# Mutating a minibinder against a Bacteroidota HIT domain-containing protein

Target: MNKKHCPFCSLDVQQSAFANKSGFMAVPNHSPILPGHALIIPEQHIESLYELTDEQIGRFFTFARVVTGFITQLYDADAYDWSLQEGEAAGQSVSHLHLHIIPRHTNDLKPDEDWYVKLQASKAIDDSTREIMDKLTYDRLSKRLKTDWLLYNSEDK

Starting binder: MTIDFSASPEEILEQARELYRTSDIEQVRQQFATAFVEGLAPADTVVGVMERFVREMPFASPEDEDDARSTLKMLKRKR

The two are predicted to dock like this:
């Protein structure tokens, strides 16, 4: 909660996290390009992988791998994409570091669709053409993922 | 409403039914998941009551039924 105008520093985002570990959190994407599209983000406002120590890099991607396993299992996905973009030239629209996790299924996109183009379109935060999940739907999804994560991350009995 | 997991299996089941009727499936899923993780009742009891709930409840939607079945599936995997 350290950056006034950063969308990922808000209390709402912190409350929407379905998983937290080692200073990182997992949240559903408000504008998913495919079902299960989630983000791994640092809880503090960190803008680049280059701000992380080697140990923090290890913790970041270890957590991302665990969350990827959860998401792919929950959505019965065949595969996944990760995407992390730094710099305006790479299409970064939010400076707060975030890794996209996108579960994939065979034929999940139309033949003329490009997932990278869809991802760039989903980042058009500043206009009404952006398809944003309404708050009620998003809050219900967040709660469902929290419950599913609680069981997934628990020890076997 | 909070389910009393120290009650008998039949009482737990009736409380789960009432919670679903007065709130939603997510409240039921959350409380069963919490009871399992925190050991509020023996694991076999939590799983067994959830199994009866899924089998016997007239769900308001296919989405609710799918959510309940997903919880049951995960509880069985963790037992």
């Amino acid at each position: 909660m350290n950056k006034k105008h950063c969308p990922f520093c808000s209390l709402d985002v912190q409350q929407s996290a379905f998983a937290n570990k080692s200073g990182f959190m997992a949240v559903p994407n408000h504008s998913p390009i495919l079902p299960g599209h989630a983000l791994i983000i640092p809880e503090q406002h960190i803008e680049s992988l280059y701000e992380l120590t080697d140990e923090q890099i290890g913790r970041f991607f270890t957590f991302a791998r665990v969350v990827t396993g959860f998401i792919t299992q929950l959505y019965d996905a065949d595969a996944y994409d990760w995407s992390l973009q730094e710099g305006e030239a790479a299409g970064q629209s939010v400076s707060h570091l975030h890794l996209h996790i996108i579960p994939r299924h065979t034929n999940d996109l139309k033949p003329d669709e490009d997932w990278y183009v869809k991802l760039q379109a989903s980042k058009a935060i500043d206009d009404s053409t952006r398809e944003i999940m309404d708050k009620l739907t998003y809050d219900r999804l967040s709660k469902r993922l929290k419950t599913d994560w609680l069981l997934y991350n628990s020890e076997d009995k | 409403m909070t389910i009393d997991f120290s009650a008998s299996p039949e009482e737990i089941l009736e409380q789960a039914r009432e919670l679903y009727r007065t709130s939603d499936i997510e409240q039921v899923r959350q409380q069963f998941a919490t009871a399992f993780v925190e050991g509020l009742a023996p694991a076999d009891t939590v799983v067994g009551v959830m199994e009866r709930f899924v089998r016997e409840m007239p769900f308001a939607s296919p989405e609710d039924e799918d959510d309940a079945r997903s919880t049951l599936k995960m509880l069985k995997r963790k037992r």

Every structure and effect on binding here is a prediction, based on how a computer model rates the interface rather than on measurement.

## Ala33Phe/Val37Leu

Is there room for larger hydrophobic residues on binder helix 2? In the starting binder, our template, Ala33 rests on target Leu151, while Val37 touches target Leu150, Ser154 and Lys157.

Result: The pair is predicted to be strongly deleterious. Crowding is plausible, but the variant cannot be placed reliably.

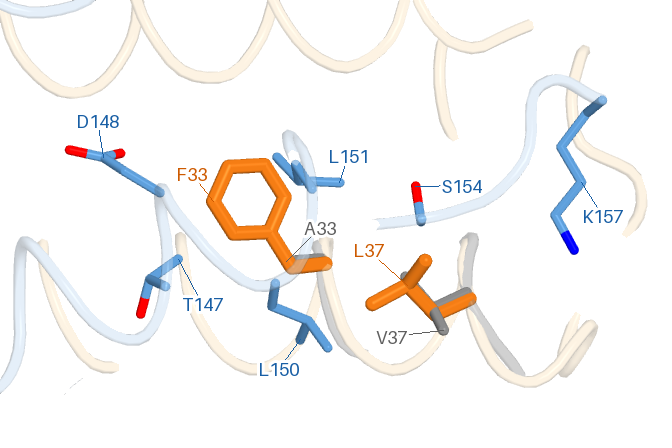
Ala33Phe/Val37Leu laid onto the template's pose near target Leu150 and Leu151, with old side chains gray, new ones orange and target residues blue. The close-ups each come from a single predicted structure, whose polar contacts are dashed; the description keeps to bonds found in a majority of the models.

## Arg79Lys

Can lysine replace the binder's last residue, Arg79, which grazes target Lys157?

Result: The swap is predicted to be neutral, and the template stays. Lysine keeps both the charge and the glancing contact.

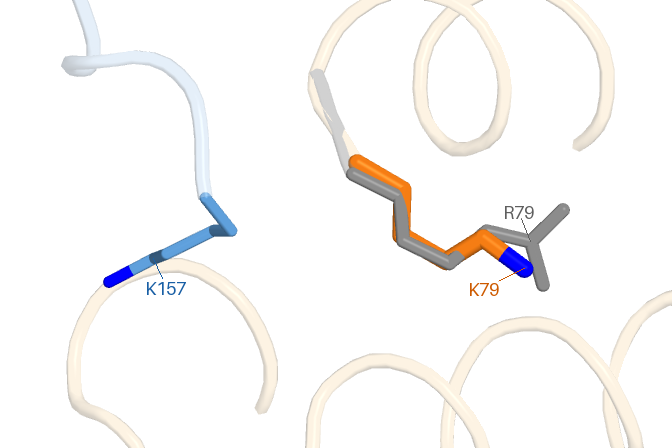
Arg79Lys beside target Lys157.

## Met74Ile/Lys78Gln

What happens when two helix 4 residues change together? Binder Met74 lies against target Leu151 and Tyr152. Binder Lys78 forms a salt bridge with target Asp156 and hydrogen bonds to the target backbone at Tyr152, Ser154 and Lys157.

Result: This variant is expected to reduce affinity sharply. Ile74 still meets target Leu151, but Gln78 only brushes the target, suggesting a lost grip on its C-terminal tail.

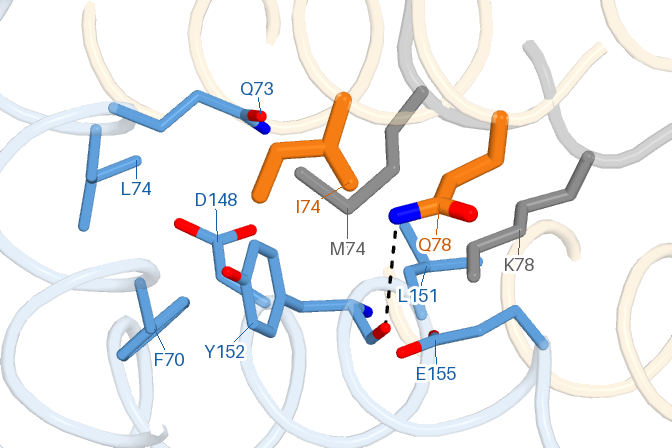
Met74Ile/Lys78Gln near target Leu74, Asp148, Leu151 and Tyr152.

## Glu26Trp

Does an aromatic ring suit binder position 26? Glu26 leans on target Lys143 and Arg144 and hydrogen bonds to Thr147.

Result: Predicted affinity is essentially unchanged, as is the template. Trp26 touches only Lys143, though new contacts elsewhere may compensate.

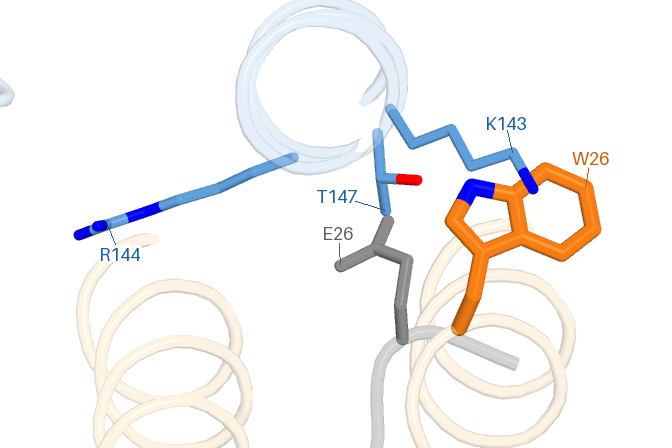
Glu26Trp with target Lys143, Arg144 and Thr147.

## Val37Met/Lys78Arg

How do longer side chains fare near the tail? Binder Val37 sits against target Leu150 and Ser154, and Lys78 pairs with target Asp156.

Result: A large drop in affinity is expected. Both new residues touch target Leu151, and Arg78 bonds to the backbone of target Glu155. Losing the Asp156 salt bridge may contribute.

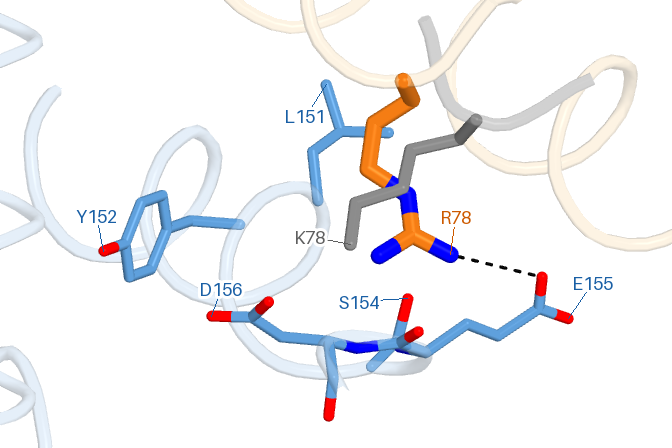
Lys78Arg near target Leu151, Glu155 and Asp156.

## Arg29Ser

What if binder Arg29 shrinks to serine? It touches target Thr147 and pairs with Asp148, but also lies near the positive Arg144.

Result: The mutation is predicted to be neutral and is not kept. Ser29 just reaches Thr147, while binder Glu26 gains a salt bridge to target Arg140. That gain and reduced repulsion may offset the lost pairing.

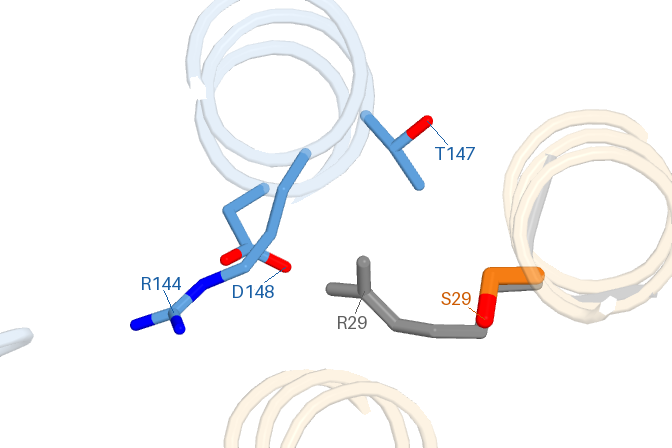
Arg29Ser facing target Arg144, Thr147 and Asp148.

## Lys78Gln

Can uncharged glutamine stand in for binder Lys78, which holds target Asp156 and the nearby backbone?

Result: Alone, this mutation is predicted to be deleterious. Gln78 settles on target Leu151, and binder Phe36 and Val37 lose their backbone bonds to target Lys157. The lysine seems to position the tail for its neighbors.

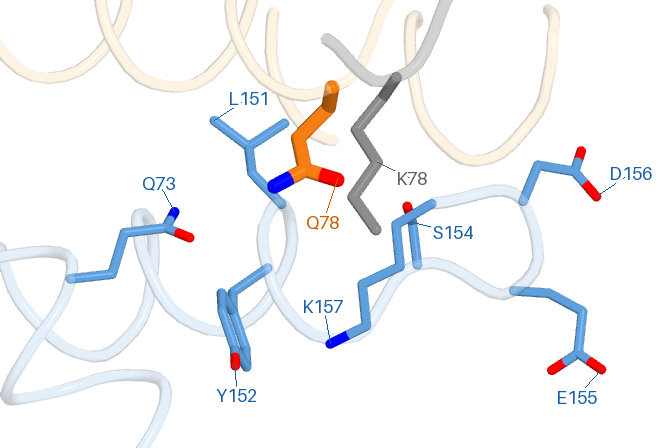
Lys78Gln with target Leu151, Asp156 and Lys157.

## Arg29Lys/Phe36Asp

How does helix 2 take a different base and a new acid? Binder Arg29 pairs with target Asp148, while Phe36 lies against target Leu151 and Lys157.

Result: The combination is expected to reduce affinity greatly. Lys29 loses the salt bridge yet stays near target Arg144. Asp36 touches only Leu151, probably a poor partner for a charge.

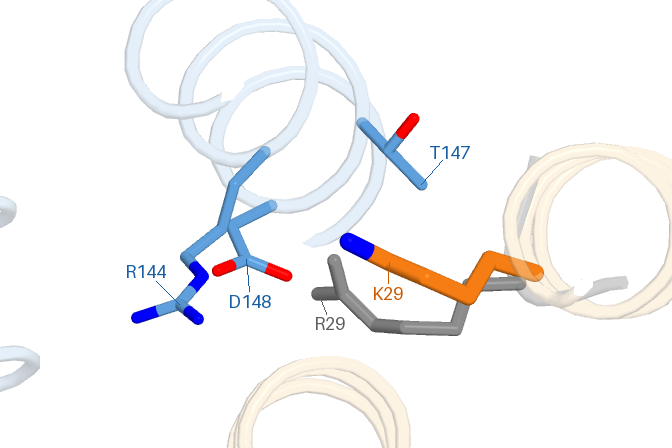
Arg29Lys near target Arg144, Thr147 and Asp148.

## Phe36Pro/Ala43Glu/Arg79Gln

What comes of remodeling the surroundings of target Lys157? Binder Phe36 and Ala43 both rest against it, and Arg79 skims it.

Result: The trio is predicted to be deleterious. None of the new residues holds a lasting contact, and proline may also distort helix 2.

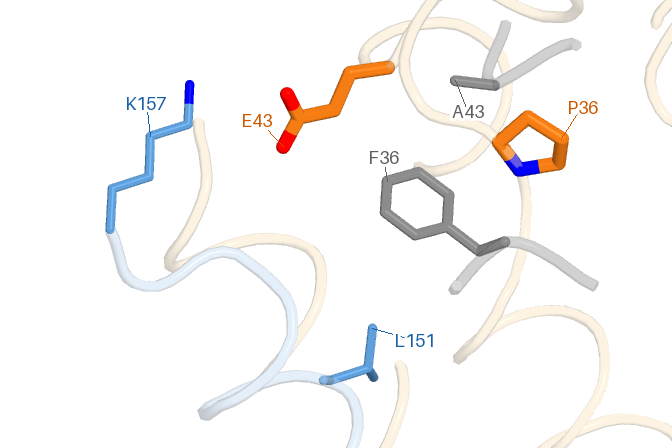
Phe36Pro and Ala43Glu with target Leu151 and Lys157.

## Lys78Leu

Could hydrophobic contact substitute for the bonds from binder Lys78 to target Asp156 and the adjoining backbone?

Result: Leucine is expected to reduce affinity. It touches target Leu151 and Glu155, but its side chain cannot hydrogen bond, which may be why binder Phe36 and Val37 again lose target Lys157.

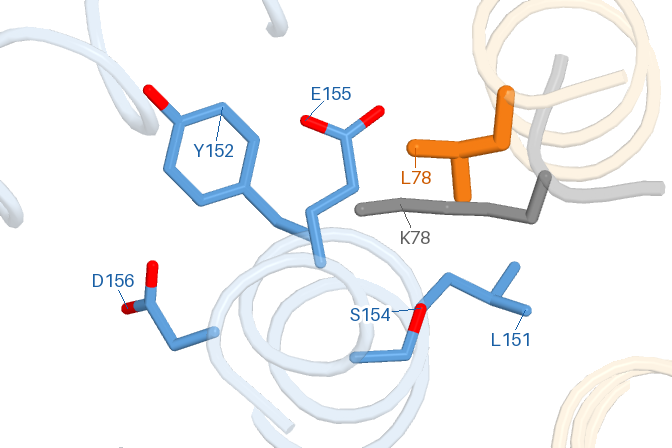
Lys78Leu beside target Leu151, Glu155 and Asp156.

## Arg29Gln/Lys78Arg/Arg79Phe

What if three basic binder residues change at once? Arg29 and Lys78 pair with target Asp148 and Asp156, respectively, and Arg79 grazes target Lys157.

Result: The prediction is strongly deleterious. No dependable binding geometry emerges, so contacts cannot explain it.

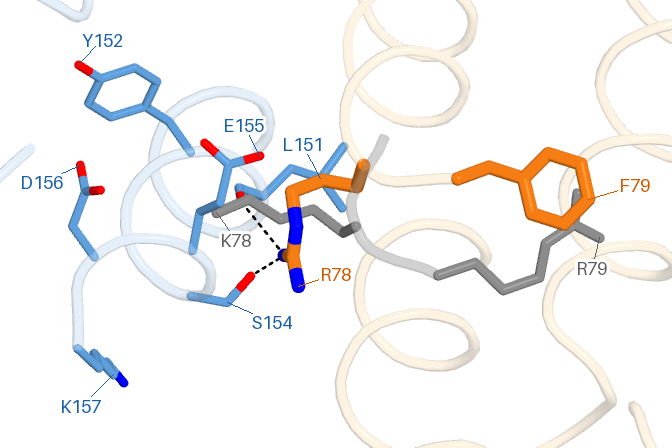
Lys78Arg and Arg79Phe near target Asp156 and Lys157.

## Glu26Trp/Arg29Asn/Phe36Asp

How does helix 2 respond to three mutations? Binder Glu26 and Arg29 both contact target Thr147, and Phe36 meets target Leu151 and Lys157.

Result: Affinity is expected to fall steeply, and the binder's placement is uncertain. Phe36Asp, shared with another poor variant, is a suspect but is never tested alone.

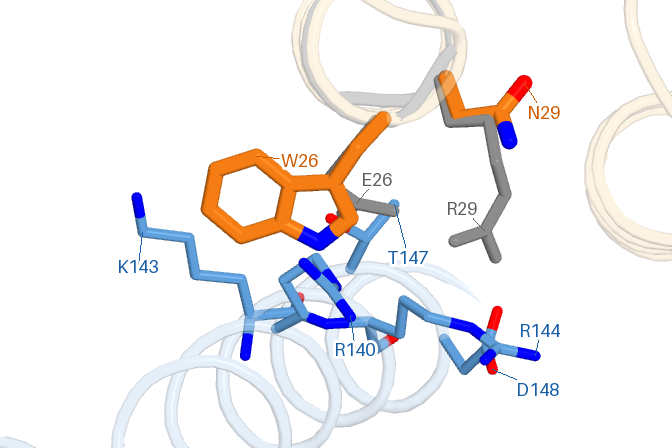
Glu26Trp and Arg29Asn laid onto the template's pose near target Lys143, Thr147 and Asp148.

## Glu26Arg/Ala43Gly/Lys78Gly

What do a charge reversal and two glycines do? Binder Glu26 touches target Lys143 and Arg144, while Ala43 and Lys78 engage the target's tail.

Result: This set is predicted to be highly deleterious, with no trustworthy model of the complex. The glycines remove side chains and could loosen their helices.

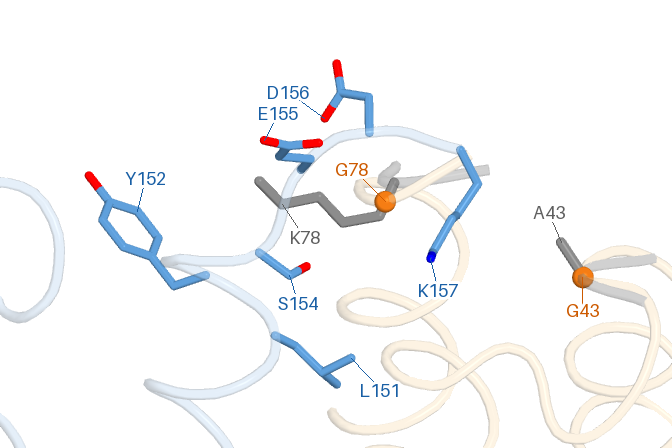
Ala43Gly and Lys78Gly laid onto the template's pose by target Asp156 and Lys157.

## Glu26Arg

And the reversal alone, where binder Glu26 meets target Lys143, Arg144 and Thr147?

Result: It is expected to reduce affinity. Arg26 sits against the positive Lys143. Since uncharged tryptophan is tolerated here, repulsion is the likely cause.

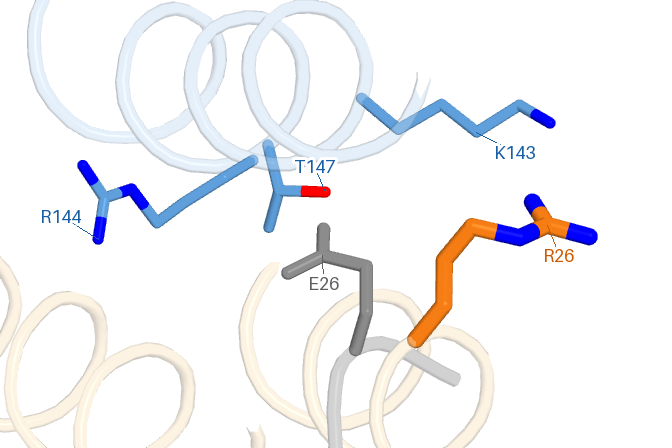
Glu26Arg with target Lys143, Arg144 and Thr147.

## Arg79Asp

Does charge matter at binder Arg79, which only brushes target Lys157?

Result: Aspartate is predicted to be deleterious. It makes no stable contact, and binder Phe36, Val37 and Ala43 each lose an interaction with Lys157, hinting at an indirect disturbance of the tail.

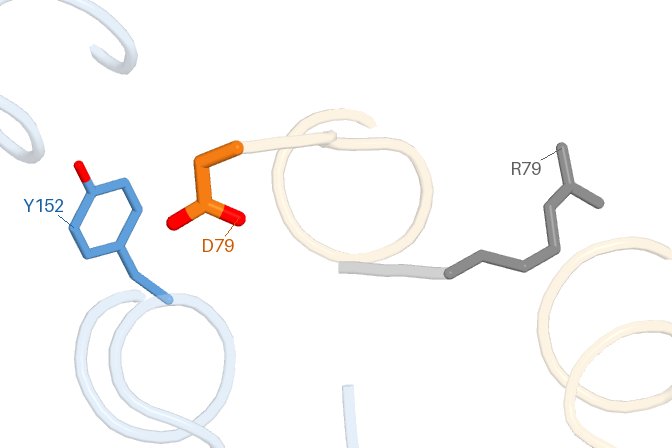
Arg79Asp near target Tyr152, with the template laid onto the variant's pose.

## Asp67Glu

What does one extra methylene do for binder Asp67, which forms a salt bridge with target Arg144?

Result: The mutation is predicted to be beneficial, and this variant becomes the template. Glu67 pairs with target Arg140 while lying along Arg144, and binder Glu63 also engages Arg140. The added reach probably lets one acid meet both arginines.

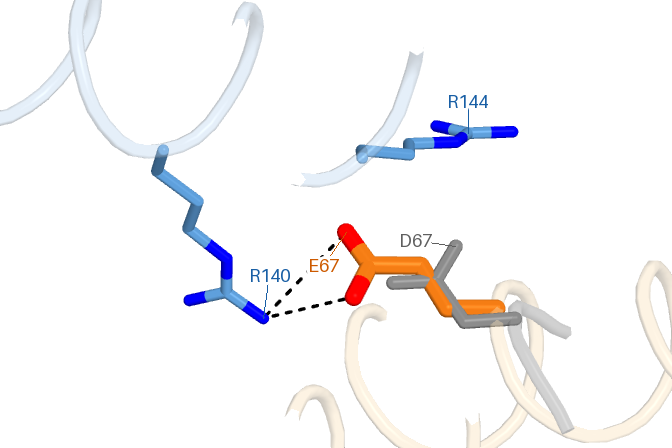
Asp67Glu with target Arg140 and Arg144.

## Lys78Arg

On this template, is positive charge enough at binder Lys78, the partner of target Asp156?

Result: Arginine is expected to reduce affinity substantially. It hydrogen bonds to target Ser154 and the Leu151 backbone but misses Asp156. Its broad, flat tip apparently fits less well than lysine's compact amine.

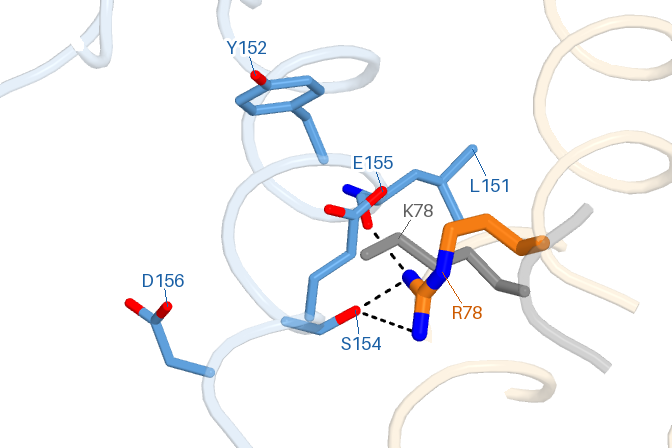
Lys78Arg beside target Leu151, Ser154 and Asp156.

## Ala33Val/Gly39Asp/Asp66Glu

How do three modest enlargements fare? Binder Ala33 touches target Leu151, while Gly39, in a loop, and Asp66, on helix 4, have no regular target partner.

Result: Together they are expected to enhance affinity, and all join the template. Val33 contacts target Thr147, Leu150 and Leu151, Asp39 pairs with target Lys157, and Glu66 stays unengaged. Fuller packing and the new salt bridge may both help.

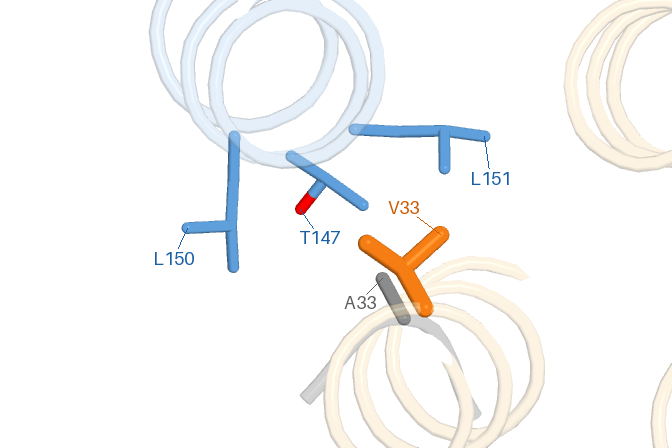
Ala33Val against target Thr147, Leu150 and Leu151.

## Met50Phe/Thr71Leu

Do residues with little target contact matter? Binder Met50, on helix 3, has no consistent contact, and Thr71, on helix 4, skims target Asp148 and Leu151.

Result: The pair is predicted to be beneficial and is carried forward. Their own contacts are unchanged and do not explain why. Binder Gln30 now reaches target Thr147, and Glu66 and Ser70 bond to target Arg144, perhaps because the binder's helices repack.

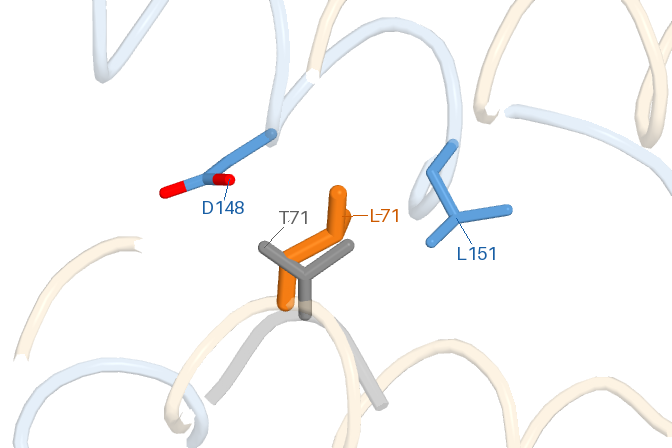
Thr71Leu near target Asp148 and Leu151.

## Ala33Val/Gly39Asp/Met50Phe/Asp66Glu/Asp67Glu/Thr71Leu

The best design overall carries these six mutations. Its interface is modeled with confidence, and its predicted binding is far better than the starting binder's.

Final binder: MTIDFSASPEEILEQARELYRTSDIEQVRQQFVTAFVEDLAPADTVVGVFERFVREMPFASPEDEEEARSLLKMLKRKR

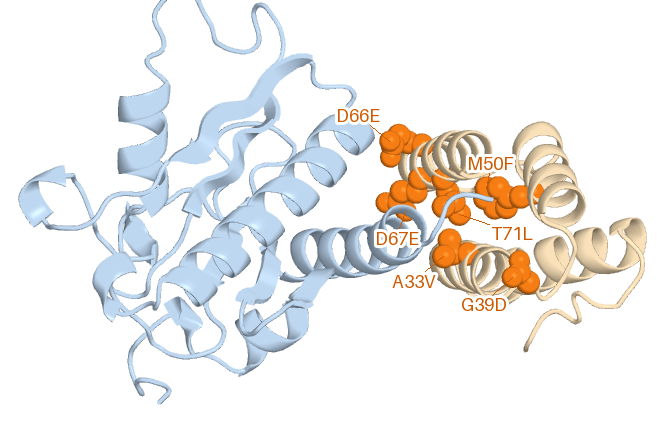
The final complex, with the target pale blue, the binder pale orange and the mutated side chains as orange spheres.

## What this target wants from a binder

The predictions favor a hydrophobic patch around target Leu151, made of binder Val33, Phe36, Val37, Met74 and Leu75. Variants with phenylalanine at 33, larger residues at 37, or aspartate or proline at 36 fare poorly, though each carries other mutations too. Phe50 and Leu71 are favored as a pair, despite little direct contact.

At the target's tail, the clearest preference is for lysine at binder position 78, where glutamine, leucine and arginine each lower predicted affinity. Binder Phe36, Asp39 and Ala43 hold target Lys157. Position 79 accepts arginine or lysine, but aspartate is best avoided.

Opposite target Arg140 and Arg144, the predictions favor acids, notably binder Glu67, accompanied by Asp64 and Glu66. Binder positions 26 and 29 are more forgiving, accepting tryptophan and serine respectively, but arginine at 26, beside target Lys143, is disfavored.